Biochemist: The target is a DUF4158 domain-containing protein from an unclassified Clostridium, possibly just one domain of it.

Target sequence: MIKDFNLNLRELQLVYNKSNEAKIGFAVLYKYLQNYGKFPESKEAVSEKSIEFIAKQLKIDGKTYLNYDFNSRNAFFHKEQIREELCFREYSKNDMESIKE

Starting minibinder: NEEEEEERNRYFQIATELYEKFIEDGDITSIEEIREEFSKAMKENGIPESAAEELVDLFINIAELELEAAQ

A model of the two together, with the target as the first chain:
Amino acid sequence: MIKDFNLNLRELQLVYNKSNEAKIGFAVLYKYLQNYGKFPESKEAVSEKSIEFIAKQLKIDGKTYLNYDFNSRNAFFHKEQIREELCFREYSKNDMESIKE
Amino acid sequence: NEEEEEERNRYFQIATELYEKFIEDGDITSIEEIREEFSKAMKENGIPESAAEELVDLFINIAELELEAAQ
Repeated sequence: MIKDFNLNLRELQLVYNKSNEAKIGFAVLYKYLQNYGKFPESKEAVSEKSIEFIAKQLKIDGKTYLNYDFNSRNAFFHKEQIREELCFREYSKNDMESIKE
Repeated sequence: NEEEEEERNRYFQIATELYEKFIEDGDITSIEEIREEFSKAMKENGIPESAAEELVDLFINIAELELEAAQ
């Protein structure tokens, strides 16, 4: 479960570009969709330990997650960006497998 | 703004390439020694001091966490 919220370098780059107030919320939306196939229905769907792990990777205060509103216009744009990014990564993975053959 | 975001992306990309080279070389004697070399390489690639400090702190933190997770 904690491993589901590990940020690789590409994911870290995307998160790094967000405001500090949005970093943890964005990372949650990204990794949750990536690992579970849907966005979380509420902020409580993600354990406090997982939030602390994300905050540790980013070296920011985990309390910033409290201020991230999943239903805001900002979150709407983040969700769209995440859908596009995860769709693109899946396409690139398939291309690499084709090349190996 | 978009110019500042693109510039930060470029710095992050340079940092990523340098980090991958340090890890690939596999000659890690200490995290603090890598920190010093990483900071120097960032500045030699034209990354401003403040951005370099942020990126070094971030990447070294990630490296430490990855080592912990590997145990």

Structural biologist: All the structures and binding effects here are computed rather than measured, so they may be mistaken.

Biochemist: The first step makes E5D, Q13N and N61D in the binder. E5 and Q13, on helix 1, graze target N17 and Q13 respectively. N61, on helix 3, hydrogen-bonds to the backbone of target K56 and Q57 and rests against K59. Which is predicted to bind more strongly, the variant or the start?

Structural biologist: The start, by far, so it remains the running best. The variant has no reliable pose. Aspartate lacks asparagine's donor group, which may cost those backbone bonds, though the other substitutions could contribute.

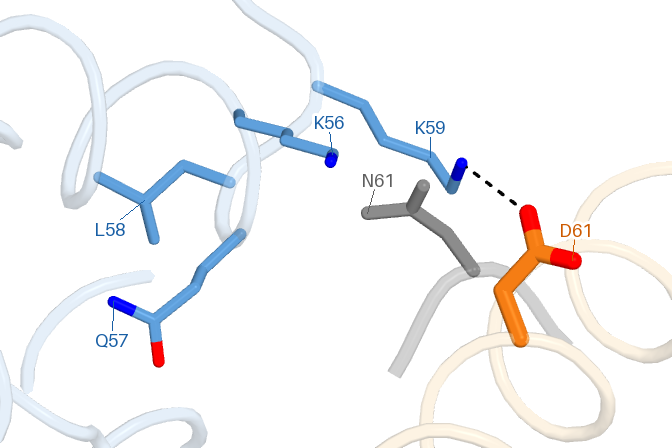
Binder N61D beside target K56, Q57, L58 and K59, with the old side chain gray, the new one orange and target residues blue. Only one of the repeated predictions is pictured each time, with dashes for its possible hydrogen bonds; the text follows the consensus of the predictions, so the two can differ.

Biochemist: Next come F12T, I62V and L65Q. Binder F12 lies against target L12, Q13 and Y16, I62 against L12 and Q57, and L65 against K56 and Q57. Should I expect binding to hold or change?

Structural biologist: Expect a large change for the worse, with no dependable placement on the target. Each substitution removes nonpolar surface, which probably leaves the interface poorly filled.

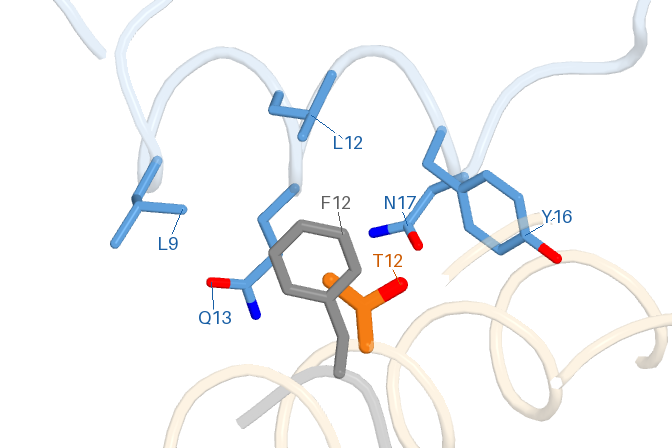
Binder F12T with target L9, L12, Q13, Y16 and N17.

Biochemist: Take E20Y, F59G and L65A. Binder E20 brushes target L9, F59 packs against it, and L65 covers target K56 and Q57. Does the target get a stronger partner?

Structural biologist: No, a much weaker one is predicted, and its position is uncertain. Glycine and alanine strip away packing side chains, and glycine tends to loosen helices, so either could be responsible.

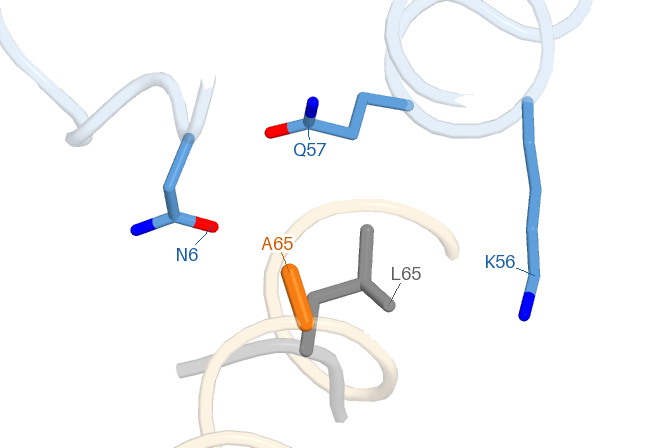
Binder L65A with target N6, K56 and Q57.

Biochemist: Now Q13N, L58M and F59Y. Binder Q13 skims target Q13, binder L58 nestles among target L12, Y16 and L58, and binder F59 meets target L9. Which way is binding predicted to move?

Structural biologist: Sharply downward, without a trustworthy pose. Flexible methionine may fill that hydrophobic patch less snugly, or tyrosine's hydroxyl may be buried without a partner.

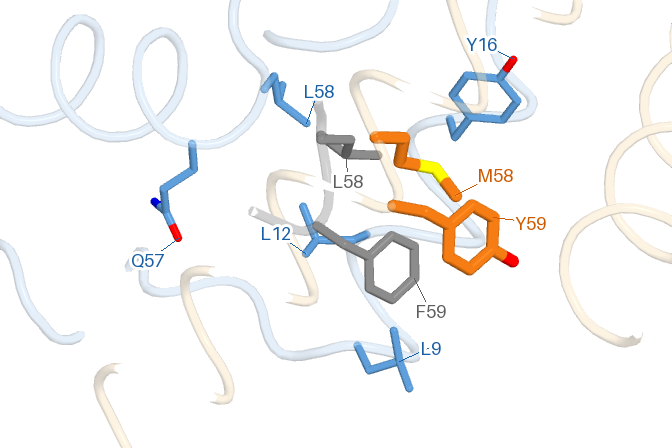
Binder L58M and F59Y with target L9, L12, Y16, Q57 and L58.

Biochemist: The next step is F12I, E54R and L58V. Binder F12 and L58 both touch target L12 and Y16, and binder E54 hydrogen-bonds to Y16. Where does this variant stand against the running best?

Structural biologist: Far behind in predicted binding, with no clear docking position. All three substitutions alter neighbors of target Y16, so I suspect that shrinking two and reversing the charge of the third leaves that ring poorly held.

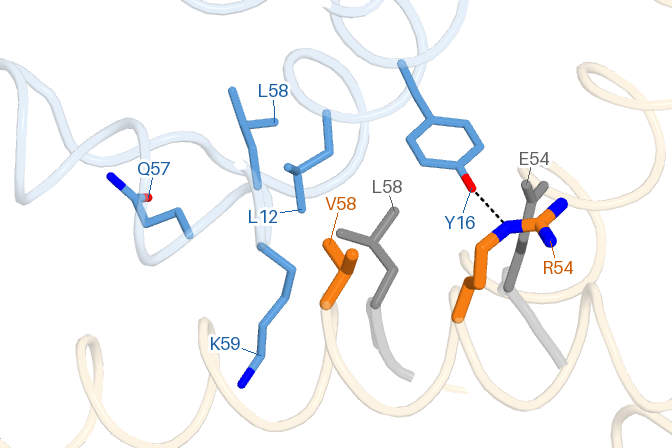
Binder L58V and E54R with target L12, Y16, Q57, L58 and K59.

Biochemist: Consider E5Q, N9Y and Q13L, on helix 1. Binder N9 hydrogen-bonds to target N17, while E5 and Q13 only graze target N17 and Q13. True or false: these would favor binding.

Structural biologist: False; they are predicted to disfavor it heavily, and no convincing complex emerges. Bulky tyrosine and nonpolar leucine may be poor partners for the target's amide side chains.

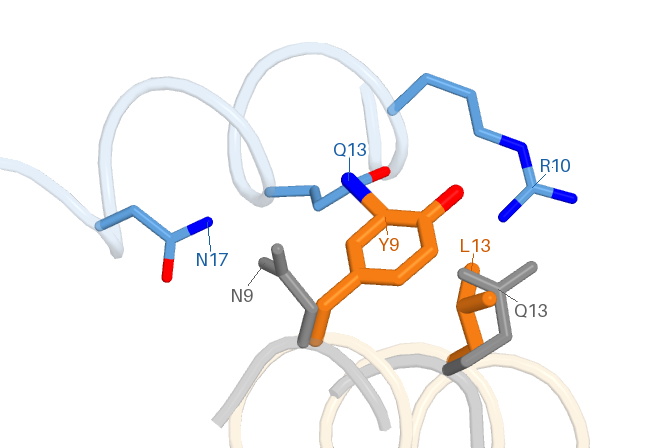
Binder N9Y and Q13L with target R10, Q13 and N17.

Biochemist: E5R, N9D and Q13T replace those same binder residues, with their bond to target N17 and light touches on N17 and Q13. Which should bind more strongly, this variant or the running best?

Structural biologist: The variant appears stronger and becomes the running best. Binder D9 keeps the bond to target N17 and adds bonds to target Q13, one involving backbone. T13 also hydrogen-bonds to target Q13, while R5 still only grazes N17. The richer polar network is the likely reason, although no single substitution can take the credit.

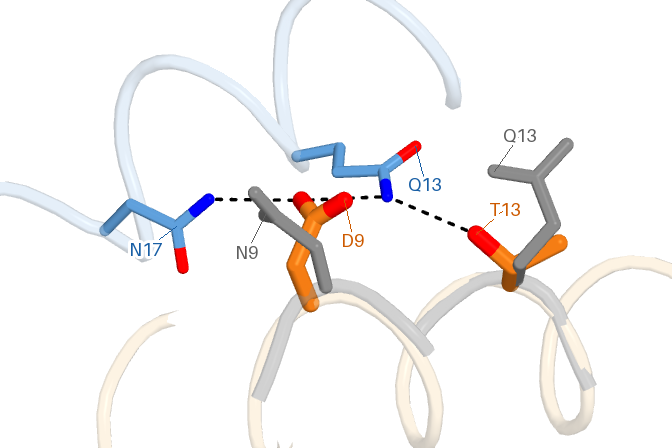
Binder N9D and Q13T with target Q13 and N17.

Biochemist: On that design come I34L and S39A in helix 2 and E53A in helix 3. None of the old residues touches the target consistently. Should I expect binding to stay intact or change?

Structural biologist: Expect a change for the better, and all three are carried forward. The new residues make no lasting target contact either, so contacts don't explain it. Leucine and alanine favor helices and might steady the fold.

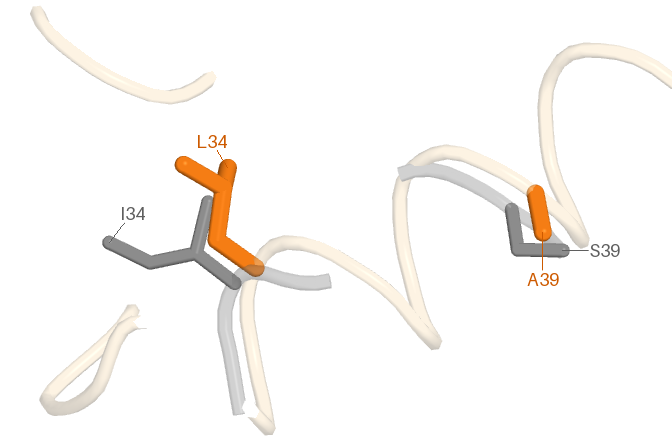
Binder I34L and S39A, with no target residue near enough to draw.

Biochemist: Next are F12Y, L58I and L65V. Binder F12 contacts target L12, Q13 and Y16, binder L58 contacts target L12, Y16 and L58, and binder L65 contacts K56 and Q57. Is this a stronger partner for the target?

Structural biologist: No, the prediction is a far weaker one. Binder Y12 keeps its packing and adds a hydrogen bond to the backbone of target L9, which binder E20 now leans on. But I58 reaches only target Y16, and V65 trades target Q57 for F53 while keeping K56. Losing contact with the target's two leucines plausibly outweighs the gains.

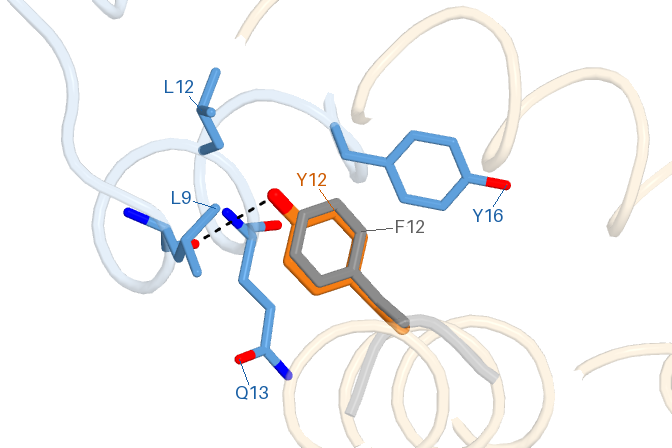
Binder F12Y with target L9, L12, Q13 and Y16.

Biochemist: Now R8G, E54Q and L58V. Binder R8 brushes target N17, E54 both bonds to and packs against target Y16, and L58 sits among target L12, Y16 and L58. In which direction do they push predicted binding?

Structural biologist: Steeply downward, leaving no credible pose. Valine may again be too short for the hydrophobic patch, but glycine in helix 1 or the lost charge at 54 could also matter.

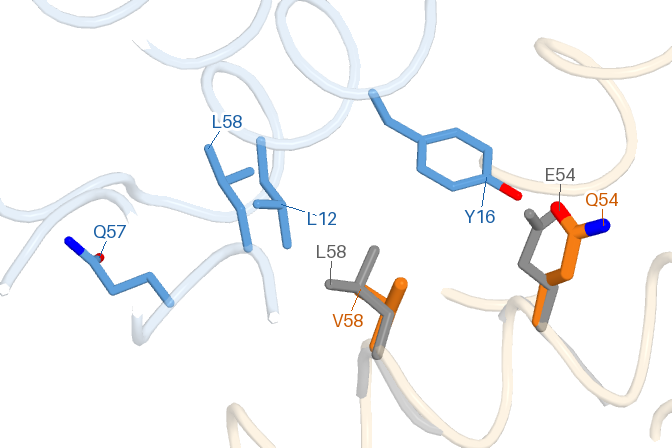
Binder L58V and E54Q, overlaid on the earlier design's pose, with target L12, Y16, Q57 and L58.

Biochemist: This step makes T16K, K40R and F59L. Binder T16 and F59 both rest on target L9, while K40, on helix 2, has no regular target contact. Where does the variant stand against the running best?

Structural biologist: Ahead in predicted binding, so it takes over. Binder K16 still packs against target L9 and adds a hydrogen bond to Q13, presumably using its long carbon chain for one and its amine for the other. L59 only skims target L9 and L12, and R40 makes no steady contact. Binder R8 also settles against target Y16, and E20 against L9. These gains may together explain the result.

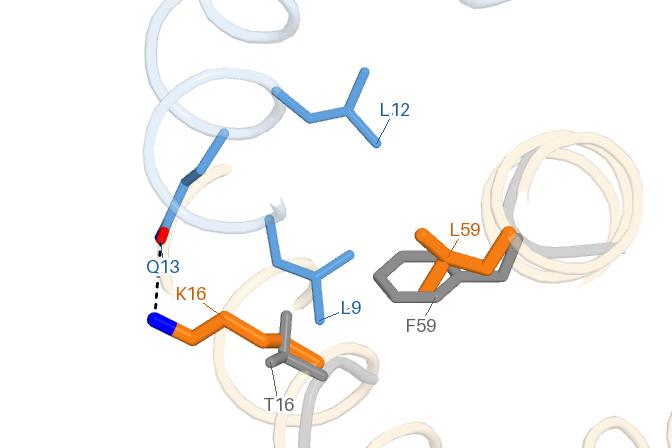
Binder T16K and F59L with target L9, L12 and Q13.

Biochemist: Then A15V, E20L and A51I. Binder E20 lies against target L9, and neither alanine keeps any target contact. True or false: these would favor binding.

Structural biologist: False; predicted binding falls greatly, and the pose is unresolved. The old contacts say little about why. The larger, branched replacements for alanine might crowd the binder's own helices.

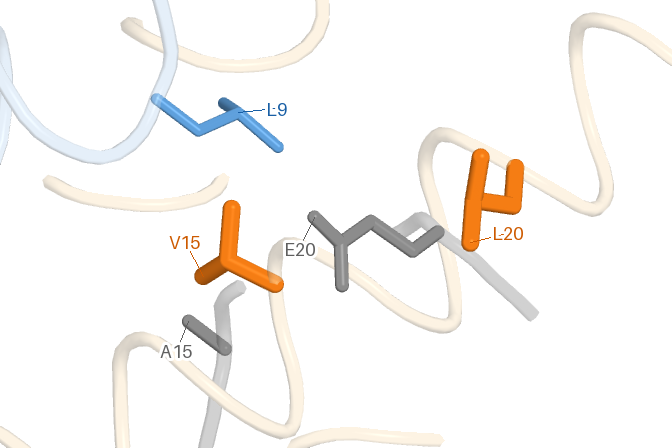
Binder E20L and A15V with target L9.

Biochemist: Next, E54T, L55I and D57N on helix 3. Binder E54 bonds to target Y16, both it and L55 press against that ring, and D57 grazes target K59. Which ranks as the stronger binder?

Structural biologist: The running best, by a wide predicted margin; the variant finds no reliable placement. Threonine may be too short to reach Y16, and both it and isoleucine branch near the backbone, which suits helices less well.

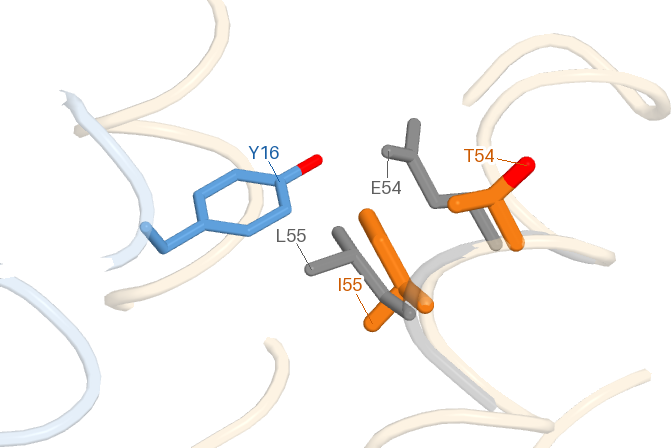
Binder E54T and L55I, overlaid on the earlier design's pose, with target Y16.

Biochemist: Take F12S, K16N and L55M. Binder F12 spans target L12, Q13 and Y16, K16 touches target L9 and bonds to Q13, and L55 meets target Y16. Should I expect binding to hold or change?

Structural biologist: Expect it to change greatly for the worse, with no dependable pose. Serine cannot replace an aromatic ring's surface, and asparagine probably lacks the reach to bridge L9 and Q13.

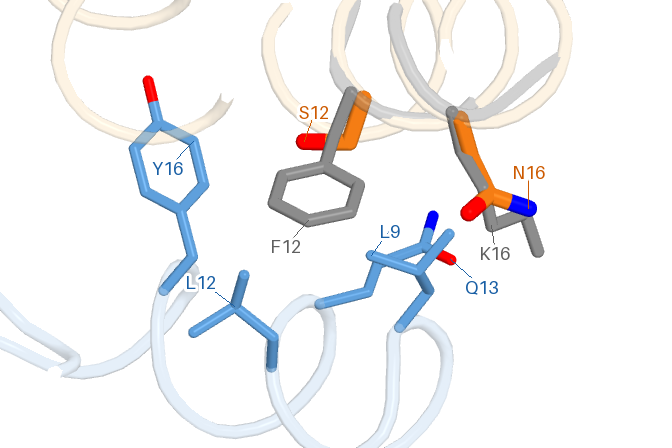
Binder F12S and K16N, overlaid on the earlier design's pose, with target L9, L12, Q13 and Y16.

Biochemist: Now L58F, N61Q and I62T. Binder L58 contacts target L12, Y16 and L58, N61 bonds to the backbone of target K56 and Q57, and I62 touches target L12 and Q57. Does the target gain a stronger partner?

Structural biologist: No, a much weaker one is predicted, with uncertain docking. Phenylalanine may overfill the patch, glutamine may overshoot the backbone, and threonine brings a hydroxyl toward target L12. I can't separate those effects.

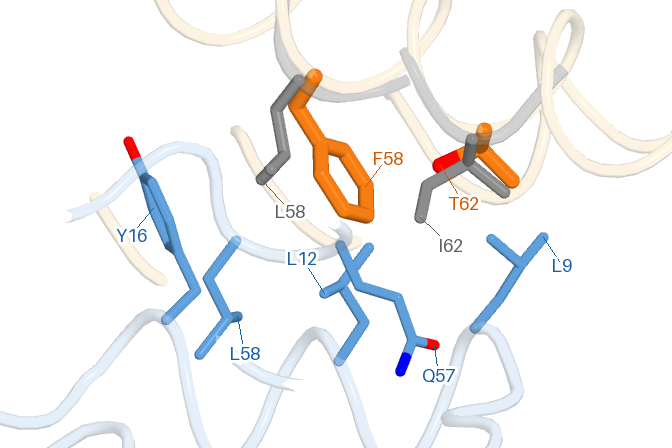
Binder L58F and I62T, overlaid on the earlier design's pose, with target L9, L12, Y16, Q57 and L58.

Biochemist: Consider Y19F, L65E and E68L. Binder Y19 packs against target L9, L65 against K56 and Q57, and E68 forms a salt bridge with K56. Which way does predicted binding go?

Structural biologist: Far downward. Binder F19 hardly reaches target L9, and neither E65 nor L68 holds a target contact. Binder R8 picks up target N17, but D9 loses a bond to target Q13, E20 leaves L9, and binder L58 leaves L12. Releasing target K56 may loosen the whole interface.

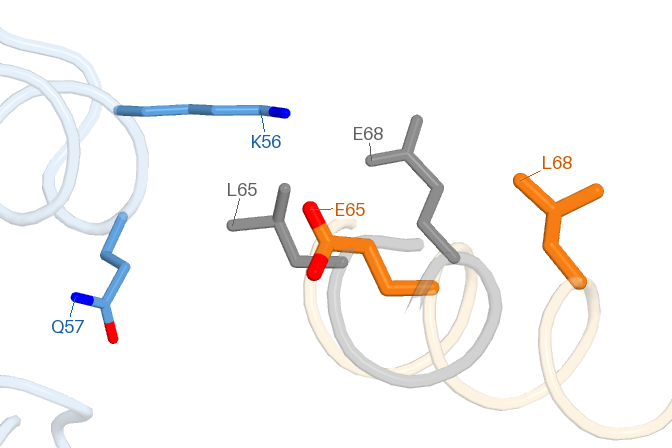
Binder L65E and E68L with target K56 and Q57.

Biochemist: Which design is best overall?

Structural biologist: The one carrying E5R, N9D, Q13T, T16K, I34L, S39A, K40R, E53A and F59L. Its predicted binding is far better than the start's, and its modelled interface is confident.

Final sequence: NEEEREERDRYFTIAKELYEKFIEDGDITSIEELREEFARAMKENGIPESAAAELVDLLINIAELELEAAQ

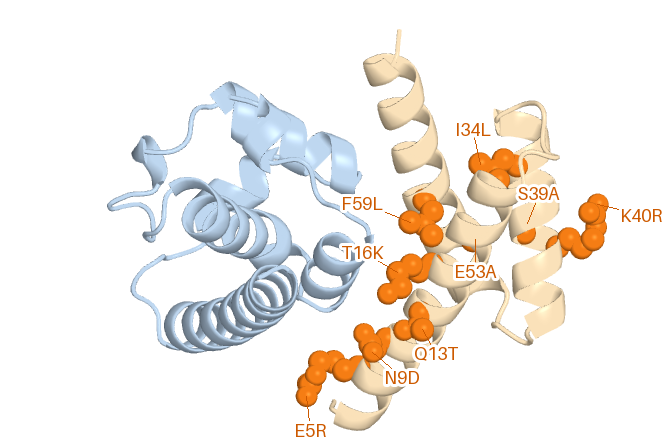
The final complex, with the target pale blue, the binder pale orange and side chains that differ from the start as orange spheres.

Biochemist: What does this target want from a binder?

Structural biologist: The predictions favor a hydrophobic center of binder F12, L55, L58 and I62 over target L12, Y16 and L58. Binder E54 hydrogen-bonds to Y16, and R8 packs against it and bonds to its backbone, despite lying near the like-charged target K23.

Along helix 1, they favor short polar side chains, D9 and T13, for target Q13 and N17, and a long K16 bridging target Q13 and L9, with binder Y19 and E20 also covering L9. Along helix 3, they favor an amide at binder 61 for the backbone of target K56 and Q57, leucine at 65 for packing, and an acid at 68 for K56.

They argue against reshaping binder F12, L58 or L65, introducing glycine into the helices, or enlarging the alanines at 15 and 51. Since every step combines substitutions, these preferences for individual positions remain inferences.